Researcher: The target is a sigma-70 family RNA polymerase sigma factor from Actinomycetes.

Target sequence: EEGVEYRESLKPLLEELPPREKKILLLRFFGNMTQSQIAQEVGISQMHVSRLLARTLAQLRDKLLVEE

Starting nanobody, numbered sequentially like the target: QVQLVETGGGLVQAGGSLRLSCAASGNISSFLILGWYRQAPGKQRELVAAILGRRITNYADSVQGRFTISRDNAKNAVYLQMNSLTPEDTAVYFCNAHRLEGPGGEILEEYWGQGTQVTVSS

Predicted starting complex, target first:
Amino acid sequence: EEGVEYRESLKPLLEELPPREKKILLLRFFGNMTQSQIAQEVGISQMHVSRLLARTLAQLRDKLLVEE
Amino acid sequence: QVQLVETGGGLVQAGGSLRLSCAASGNISSFLILGWYRQAPGKQRELVAAILGRRITNYADSVQGRFTISRDNAKNAVYLQMNSLTPEDTAVYFCNAHRLEGPGGEILEEYWGQGTQVTVSS
């Protein structure tokens, strides 16, 4: 199934992501897929997946690393 | 380069507990994804637990409720607390980490430890 269950704390972080970047992050972290597997799933190169994942994580980095 | 070293493995009776530790040679406070994987003989390596950022966690169904991943930036370490162990948990456990590298953080690098053996006897 395409439905991905994830923690509520992640939803606000995802709301500003473009759909493809959101999908890649969810597949990597919750789907436990390698970047190569994600590339096959979304129809782009593994190098492109790697770049999109890095950009997405860089965008979220400060919010992900906040100490509370 | 970052090196990851696992400790805390060993032999334990079913129903027992172990805590695995993963020490990093670099500063883990900047790591975005930290995790534990395991590989039993003849099986593929599988995710056990991961933490995204400081507090967003994901666990394999088989360990949910029994294992807890945590990170301690002050001690520069990642932990896996394993409770209610069964023989099916017997495997080599690997620490895994991801960090953004390069002059603009444009590369997501992945690091693996060498593994530590966990054996759960019946």
């Amino acid at each position: 199934e395409e439905g991905v269950e994830y923690r509520e704390s992640l939803k606000p972080l995802l709301e500003e992501l473009p759909p493809r970047e959101k999908k890649i992050l969810l597949l990597r972290f919750f789907g436990n897929m390698t970047q190569s597997q994600i590339a096959q799933e979304v129809g782009i190169s593994q190098m492109h997946v790697s770049r999109l994942l890095a950009r997405t994580l860089a965008q979220l980095r400060d919010k992900l690393l906040v100490e509370e | 380069q970052v090196q990851l070293v696992e400790t805390g493995g060993g032999l334990v009776q079913a129903g027992g507990s172990l805590r695995l530790s993963c020490a990093a040679s670099g500063n883990i406070s900047s790591f975005l994804i930290l995790g534990w994987y395991r590989q039993a003989p003849g099986k593929q390596r599988e995710l056990v637990a991961a933490i995204l950022g400081r507090r967003i966690t994901n666990y394999a169904d088989s360990v949910q409720g029994r294992f807890t991943i945590s990170r301690d930036n002050a001690k520069n370490a990642v932990y896996l607390q394993m409770n209610s162990l069964t023989p099916e948990d017997t495997a080599v456990y690997f620490c895994n980490a991801h960090r953004l590298e390069g002059p603009g953080g444009e590369i997501l690098e992945e690091y693996w430890g060498q593994g530590t053996q966990v054996t759960v006897s019946s």

Modeller: All structures and outcomes here are computed predictions, untested by experiment.

Researcher: The first step gives the binder tryptophan in place of Ser29, glycine for Thr57, alanine for Asn58 and arginine for Gly105. Thr57 and Asn58, in CDR2, hydrogen-bond to the target's Arg7 and Phe29 backbone respectively; the others make glancing contact. Tell me what this does to affinity.

Modeller: It lowers predicted affinity sharply, leaving no reliable pose. Losing those bonds may contribute.

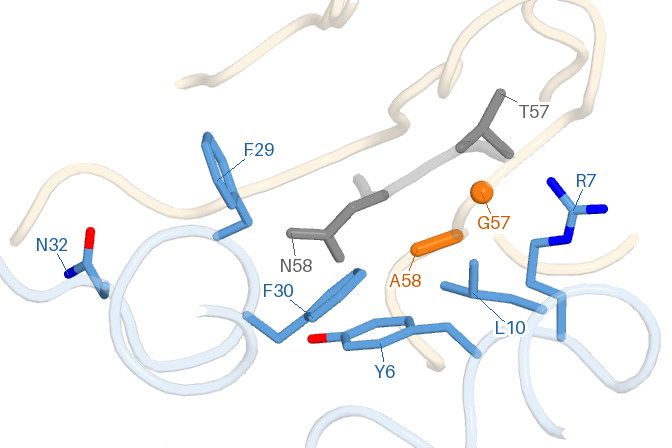
Mutations at binder positions 57 and 58 near target Arg7 and Phe29, with old side chains gray, new ones orange and target residues blue. Each close-up shows one of several predicted models, with close polar atoms joined by dashes; a bond that most other predictions lack is treated as absent in the text.

Researcher: Next come phenylalanine in place of Ala50, tyrosine for Arg54, leucine for Asn96 and glutamate for His98. Ala50 meets the target's Phe29, Arg54 pairs with its Glu67, His98 bonds to its Arg28, and Asn96 has no steady partner. Would this variant lose grip?

Modeller: No, its predicted grip tightens, and it becomes the template. Glu98 forms a salt bridge with target Arg28 and bonds to Gln35, while Tyr54 lies along Leu65, Val66 and Glu67. Charge pairing and aromatic packing may both help.

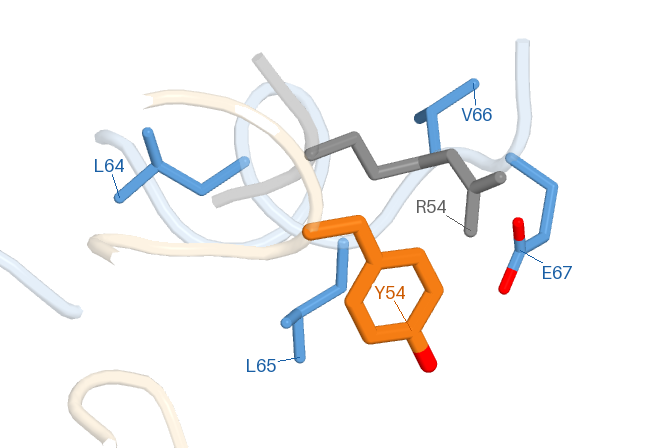
Tyrosine replacing binder Arg54, beside target Leu64 to Glu67.

Researcher: Is binding impaired by methionine in place of Asn58, which now hydrogen-bonds to target Arg7, Asn32 and the Phe29 backbone?

Modeller: Yes, in the prediction. Methionine just rests against target Tyr6, probably because it cannot reproduce the amide's bonds.

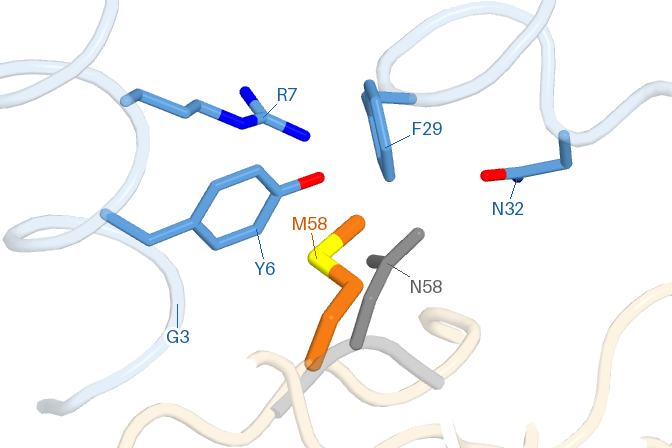
Methionine replacing binder Asn58, near target Tyr6, Arg7 and Asn32.

Researcher: Take tyrosine in place of Leu32, phenylalanine for Ile56, threonine for Leu96 and aspartate for Gly105. Leu32, in CDR1, contacts target Leu57, Arg61 and Leu65, Ile56 contacts Tyr6, and the others hardly touch. Does this favour binding?

Modeller: Predicted binding is about level, so the template stays. Both rings reach target Leu64, but the binder's framework Tyr37 loses hydrogen bonds, perhaps offsetting that.

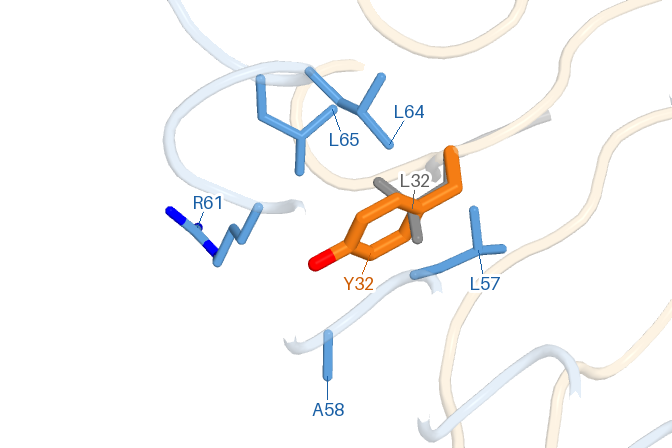
Tyrosine replacing binder Leu32, near target Leu57, Arg61 and Leu65.

Researcher: Assess serine in place of Tyr54, leucine for Ile56 and aspartate for Glu110. Tyr54 covers target Leu65 to Glu67, Ile56 meets Tyr6, and Glu110, in CDR3, contacts Gln35 and Gln46.

Modeller: It is predicted to gain affinity and becomes the template. Leu56 spreads across target Glu5, Tyr6 and Ser9, and binder Leu52 gains Tyr6 and Leu10, suggesting a closer fit on that helix. Asp110 retains the same partners; Ser54 keeps a backbone bond to target Leu64.

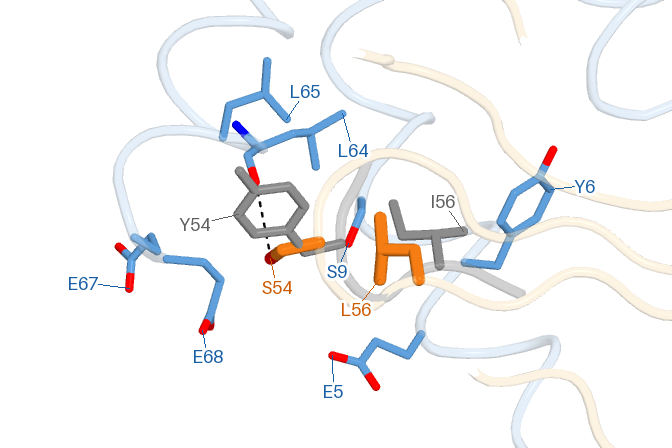
Serine and leucine at binder positions 54 and 56, near target Tyr6 and Leu64.

Researcher: Tell me what asparagine in place of Ser54, serine for Leu56 and isoleucine for Leu100 do to affinity. Ser54 touches target Leu64 and Glu68, Leu56 covers Glu5, Tyr6 and Ser9, and Leu100 meets Ala54 and Arg61.

Modeller: They lower it, as modelled. Asn54 adds a bond to the target's Lys63 backbone, but Ser56 keeps only Tyr6 and Ile100 just grazes Ala54. Reduced hydrophobic packing may be the cost.

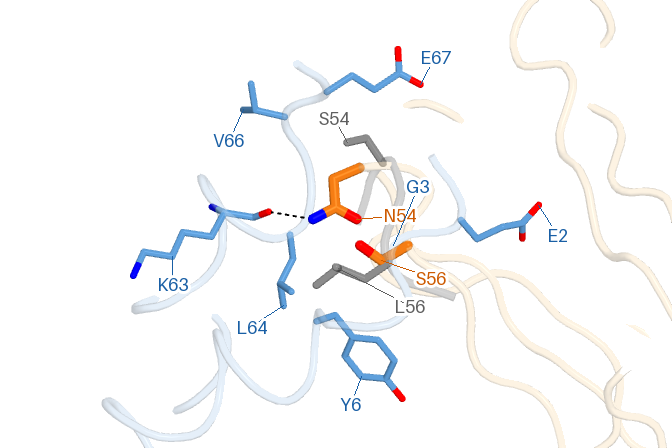
Asparagine and serine at binder positions 54 and 56, near target Tyr6 and Lys63.

Researcher: With only tyrosine in place of Ser54, which touches target Leu64 and Glu68, would the binder lose grip?

Modeller: No, its predicted grip tightens, giving a new template. The backbone bond persists, and the ring again covers target Leu65, Val66 and Glu67, probably burying more surface. The earlier gain therefore likely came from Leu56, Asp110 or both.

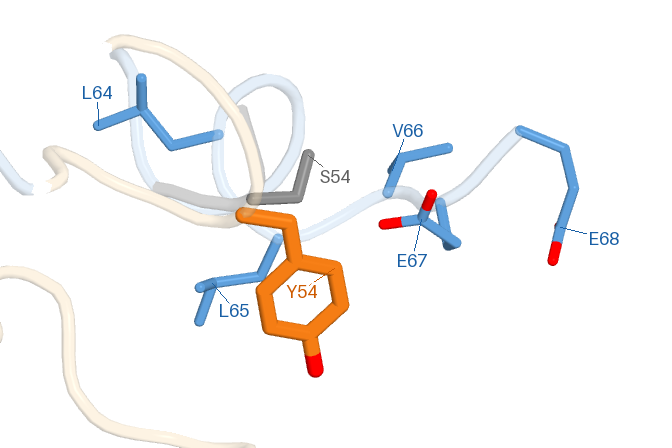
Tyrosine replacing binder Ser54, beside target Leu64 to Glu68.

Researcher: Is binding impaired by asparagine in place of Ser29, aspartate for Gly53, leucine for Tyr54 and isoleucine for Leu100? Ser29 and Gly53 skim target Leu65, Tyr54 bonds to Leu64, and Leu100 meets Ala54 and Arg61.

Modeller: Yes, severely, by prediction. Asp53 pairs with target Arg61, but Leu54 has no steady contact and binder Leu32 leaves target Leu64 and Leu65. The salt bridge apparently cannot compensate.

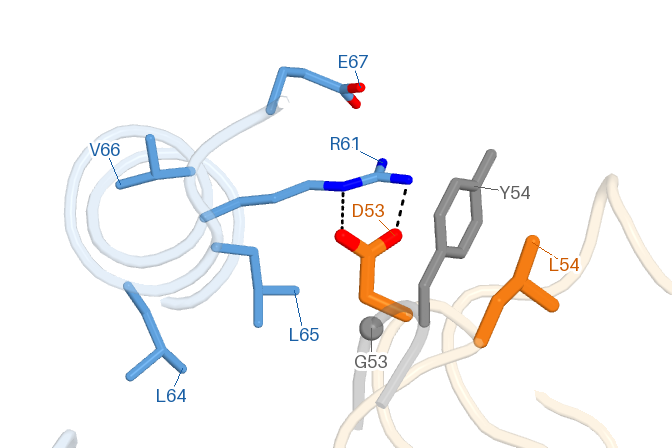
Aspartate and leucine at binder positions 53 and 54, near target Arg61 and Leu64.

Researcher: Comment on tyrosine in place of Ile107, a CDR3 residue lying against target Arg51.

Modeller: It neither favours nor disfavours predicted binding appreciably, so Ile107 stays. The ring also reaches target Met47 and Ser50, without evident benefit.

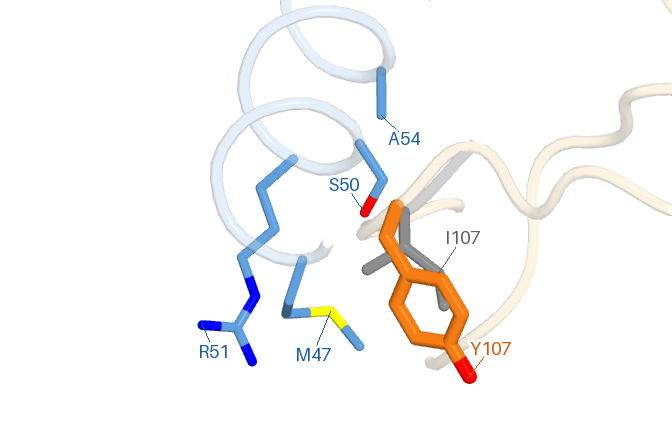
Tyrosine replacing binder Ile107, near target Met47, Ser50 and Arg51.

Researcher: Assess asparagine in place of Ser30, tyrosine for Phe50, lysine for Thr57 and tyrosine for Leu108. Phe50 contacts target Tyr6 and Phe29, Leu108 sits on Leu53, Ala54 and Leu57, and the others are marginal.

Modeller: It is expected to lose affinity. Tyr108 keeps its contacts and Lys57 pairs with target Glu2, but Tyr50 leaves Phe29 while bonding to Tyr6. Binder Asn58 and Glu98 also shed hydrogen bonds, which may matter.

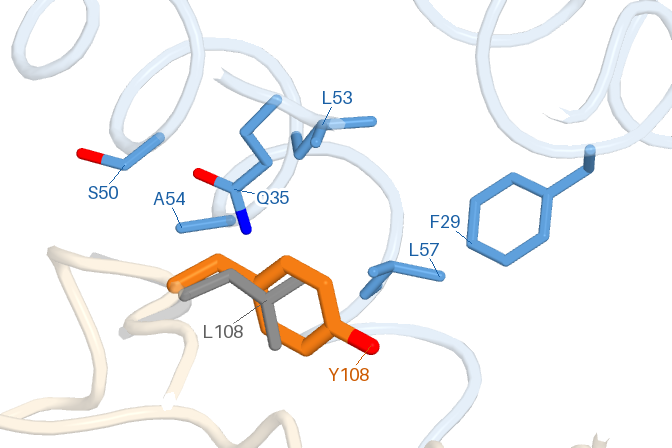
Tyrosine replacing binder Leu108, near target Leu53, Ala54 and Leu57.

Researcher: What does arginine in place of Gly53, which skims target Leu64 and Leu65, do to affinity?

Modeller: It lowers predicted affinity greatly. Arginine finds no real partner, and binder Leu32 loses target Arg61, Leu64 and Leu65. A side chain here probably disturbs the loop's shape or fit.

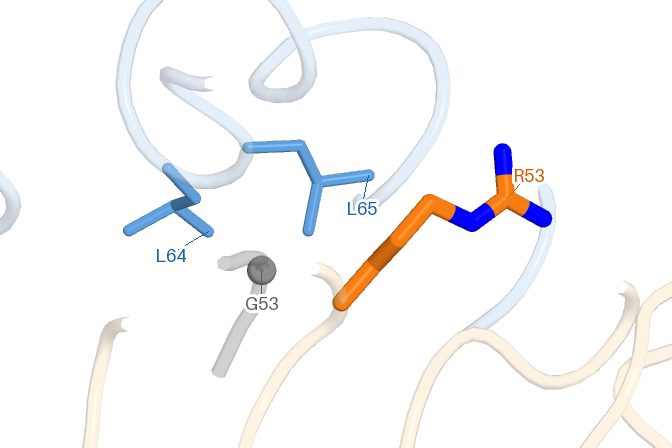
Arginine replacing binder Gly53, near target Leu64 and Leu65.

Researcher: Consider leucine in place of Ser29, threonine for Phe50, aspartate for Leu56 and serine for Thr57. Phe50 contacts target Tyr6 and Phe29, Leu56 contacts Glu5 and Tyr6, and the others touch lightly. Would it lose grip?

Modeller: Yes, its predicted grip loosens drastically, with no dependable pose. Stripping hydrophobic cover from target Tyr6 and adding an acid near Glu5 are plausible causes.

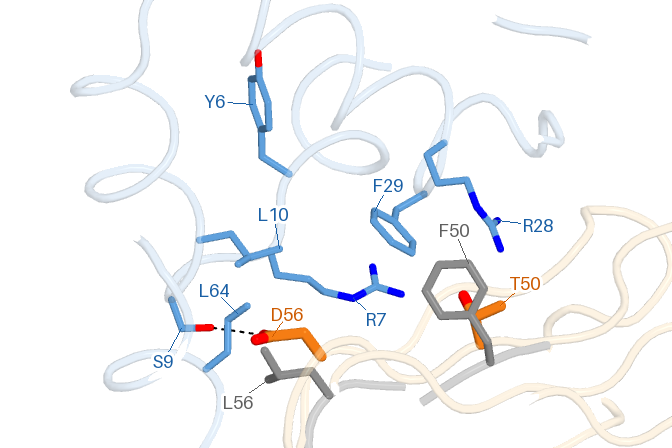
Threonine and aspartate at binder positions 50 and 56, near target Tyr6 and Phe29.

Researcher: Is binding impaired by leucine in place of Phe31, arginine for Leu32, phenylalanine for Ile33 and glycine for Leu108? Phe31 grazes target Leu65, Ile33 meets Phe29, and both leucines press on Leu57 and nearby helix residues.

Modeller: Yes, heavily in the prediction, and no convincing complex emerges. Losing both leucines probably leaves that hydrophobic surface poorly covered, though no mutation is isolated.

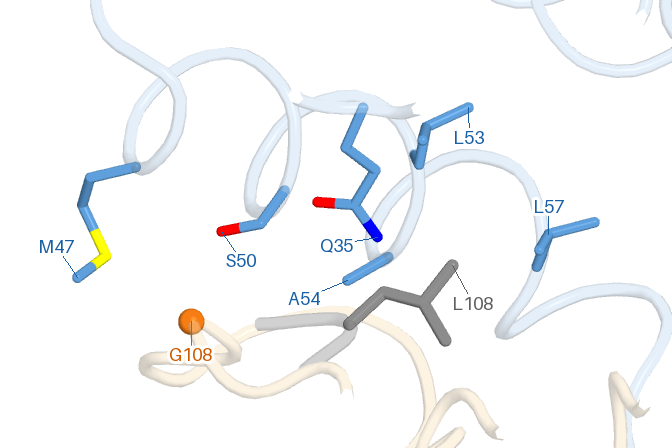
Glycine replacing binder Leu108, overlaid on the template's pose near target Leu53 and Leu57.

Researcher: Comment on isoleucine in place of Leu56, asparagine for Leu96, isoleucine for Glu98 and threonine for Ile107. Leu56 meets target Glu5 and Tyr6, Leu96 grazes Arg28, Glu98 pairs with it, and Ile107 meets Arg51.

Modeller: This strongly disfavours predicted binding. The pose shifts, Ile98 meets target Phe29, and binder Asp110 takes over Arg28 as framework contacts fall away. Glu98 may have anchored the earlier arrangement.

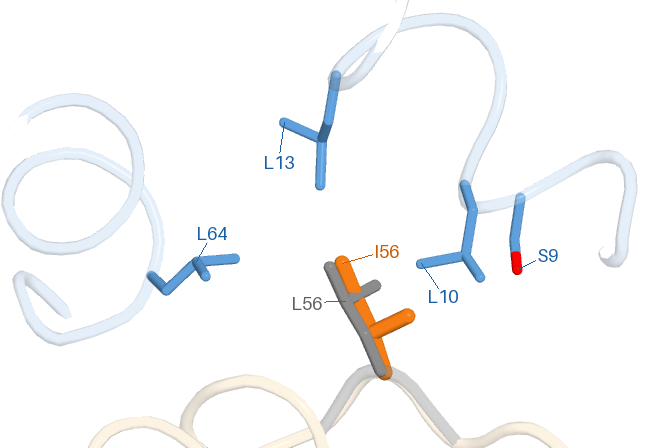
Isoleucine replacing binder Leu56 near target Leu10, with the template overlaid on the variant's pose.

Researcher: Assess valine in place of Leu52, isoleucine for Gly53 and glutamate for Asp110. Leu52 spans target Tyr6, Leu10, Phe29 and Leu64, Gly53 skims Leu64 and Leu65, and Asp110 contacts Gln35 and Gln46.

Modeller: It is predicted to lose much affinity. The binder shifts, Val52 keeps only target Phe29, and Ile53 lands on Leu60, Arg61 and Leu64. Binder Leu32 again loses contacts, consistent with position 53 needing glycine.

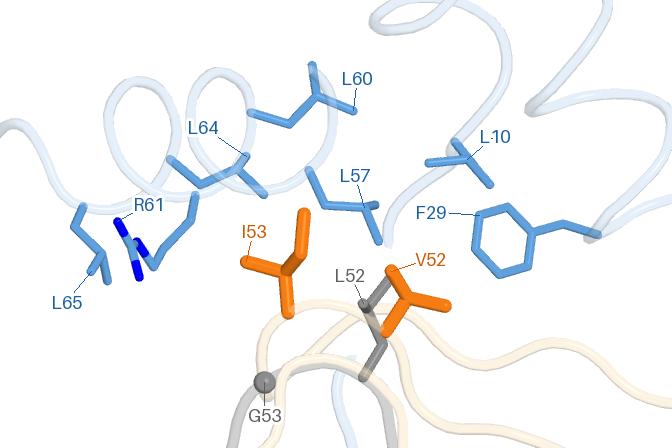
Valine and isoleucine at binder positions 52 and 53, near target Phe29 and Leu64.

Researcher: Tell me what arginine in place of Tyr54, aspartate for Ile107 and glutamate for Asp110 do to affinity. Tyr54 covers target Leu65 to Glu67, Ile107 meets Arg51, and Asp110 contacts Gln35 and Gln46.

Modeller: They lower predicted affinity. Arg54 pairs with target Glu67 but misses Val66, Asp107 only brushes Arg51, and Glu110 keeps the same partners. Lost packing may outweigh the charge pair.

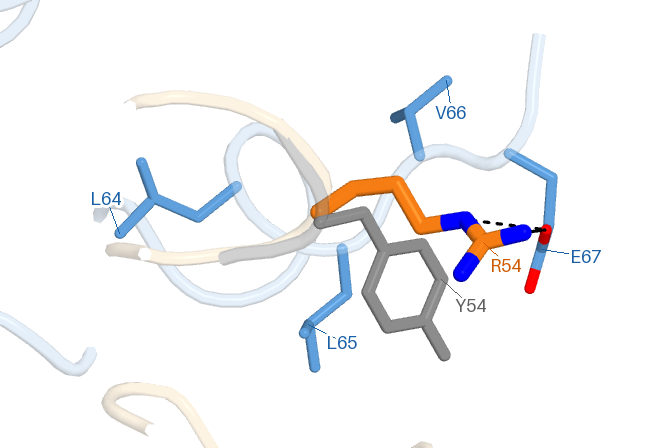
Arginine replacing binder Tyr54, beside target Leu64 to Glu67.

Researcher: Which design is best overall?

Modeller: The template carrying Phe50, Tyr54, Leu56, Leu96, Glu98 and Asp110. It has a confidently modelled interface and is predicted to bind far better than the start.

Final sequence: QVQLVETGGGLVQAGGSLRLSCAASGNISSFLILGWYRQAPGKQRELVAFILGYRLTNYADSVQGRFTISRDNAKNAVYLQMNSLTPEDTAVYFCLAERLEGPGGEILEDYWGQGTQVTVSS

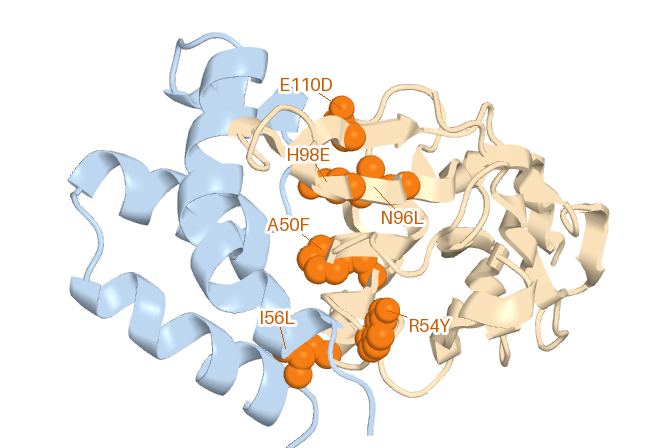
The final complex, with target pale blue, binder pale orange and side chains differing from the start as orange spheres.

Researcher: What does this target want from a binder?

Modeller: The predictions favour hydrophobic cover: binder Phe50, Leu52 and Leu56 around target Tyr6, Ile33 against Phe29, and Leu32, Leu100 and Leu108 along the helix from Leu53 to Leu65. They also favour binder Tyr54 beside the target's tail, glycine at 53, a hydrogen-bonding asparagine at 58, and an acid at 98 facing target Arg28, which framework Tyr37 also engages.

They argue against side chains at binder position 53, methionine at 58 and, less certainly because those mutations came in groups, shrinking or charging the hydrophobic residues. Extra contacts or a new salt bridge do not reliably improve predicted binding.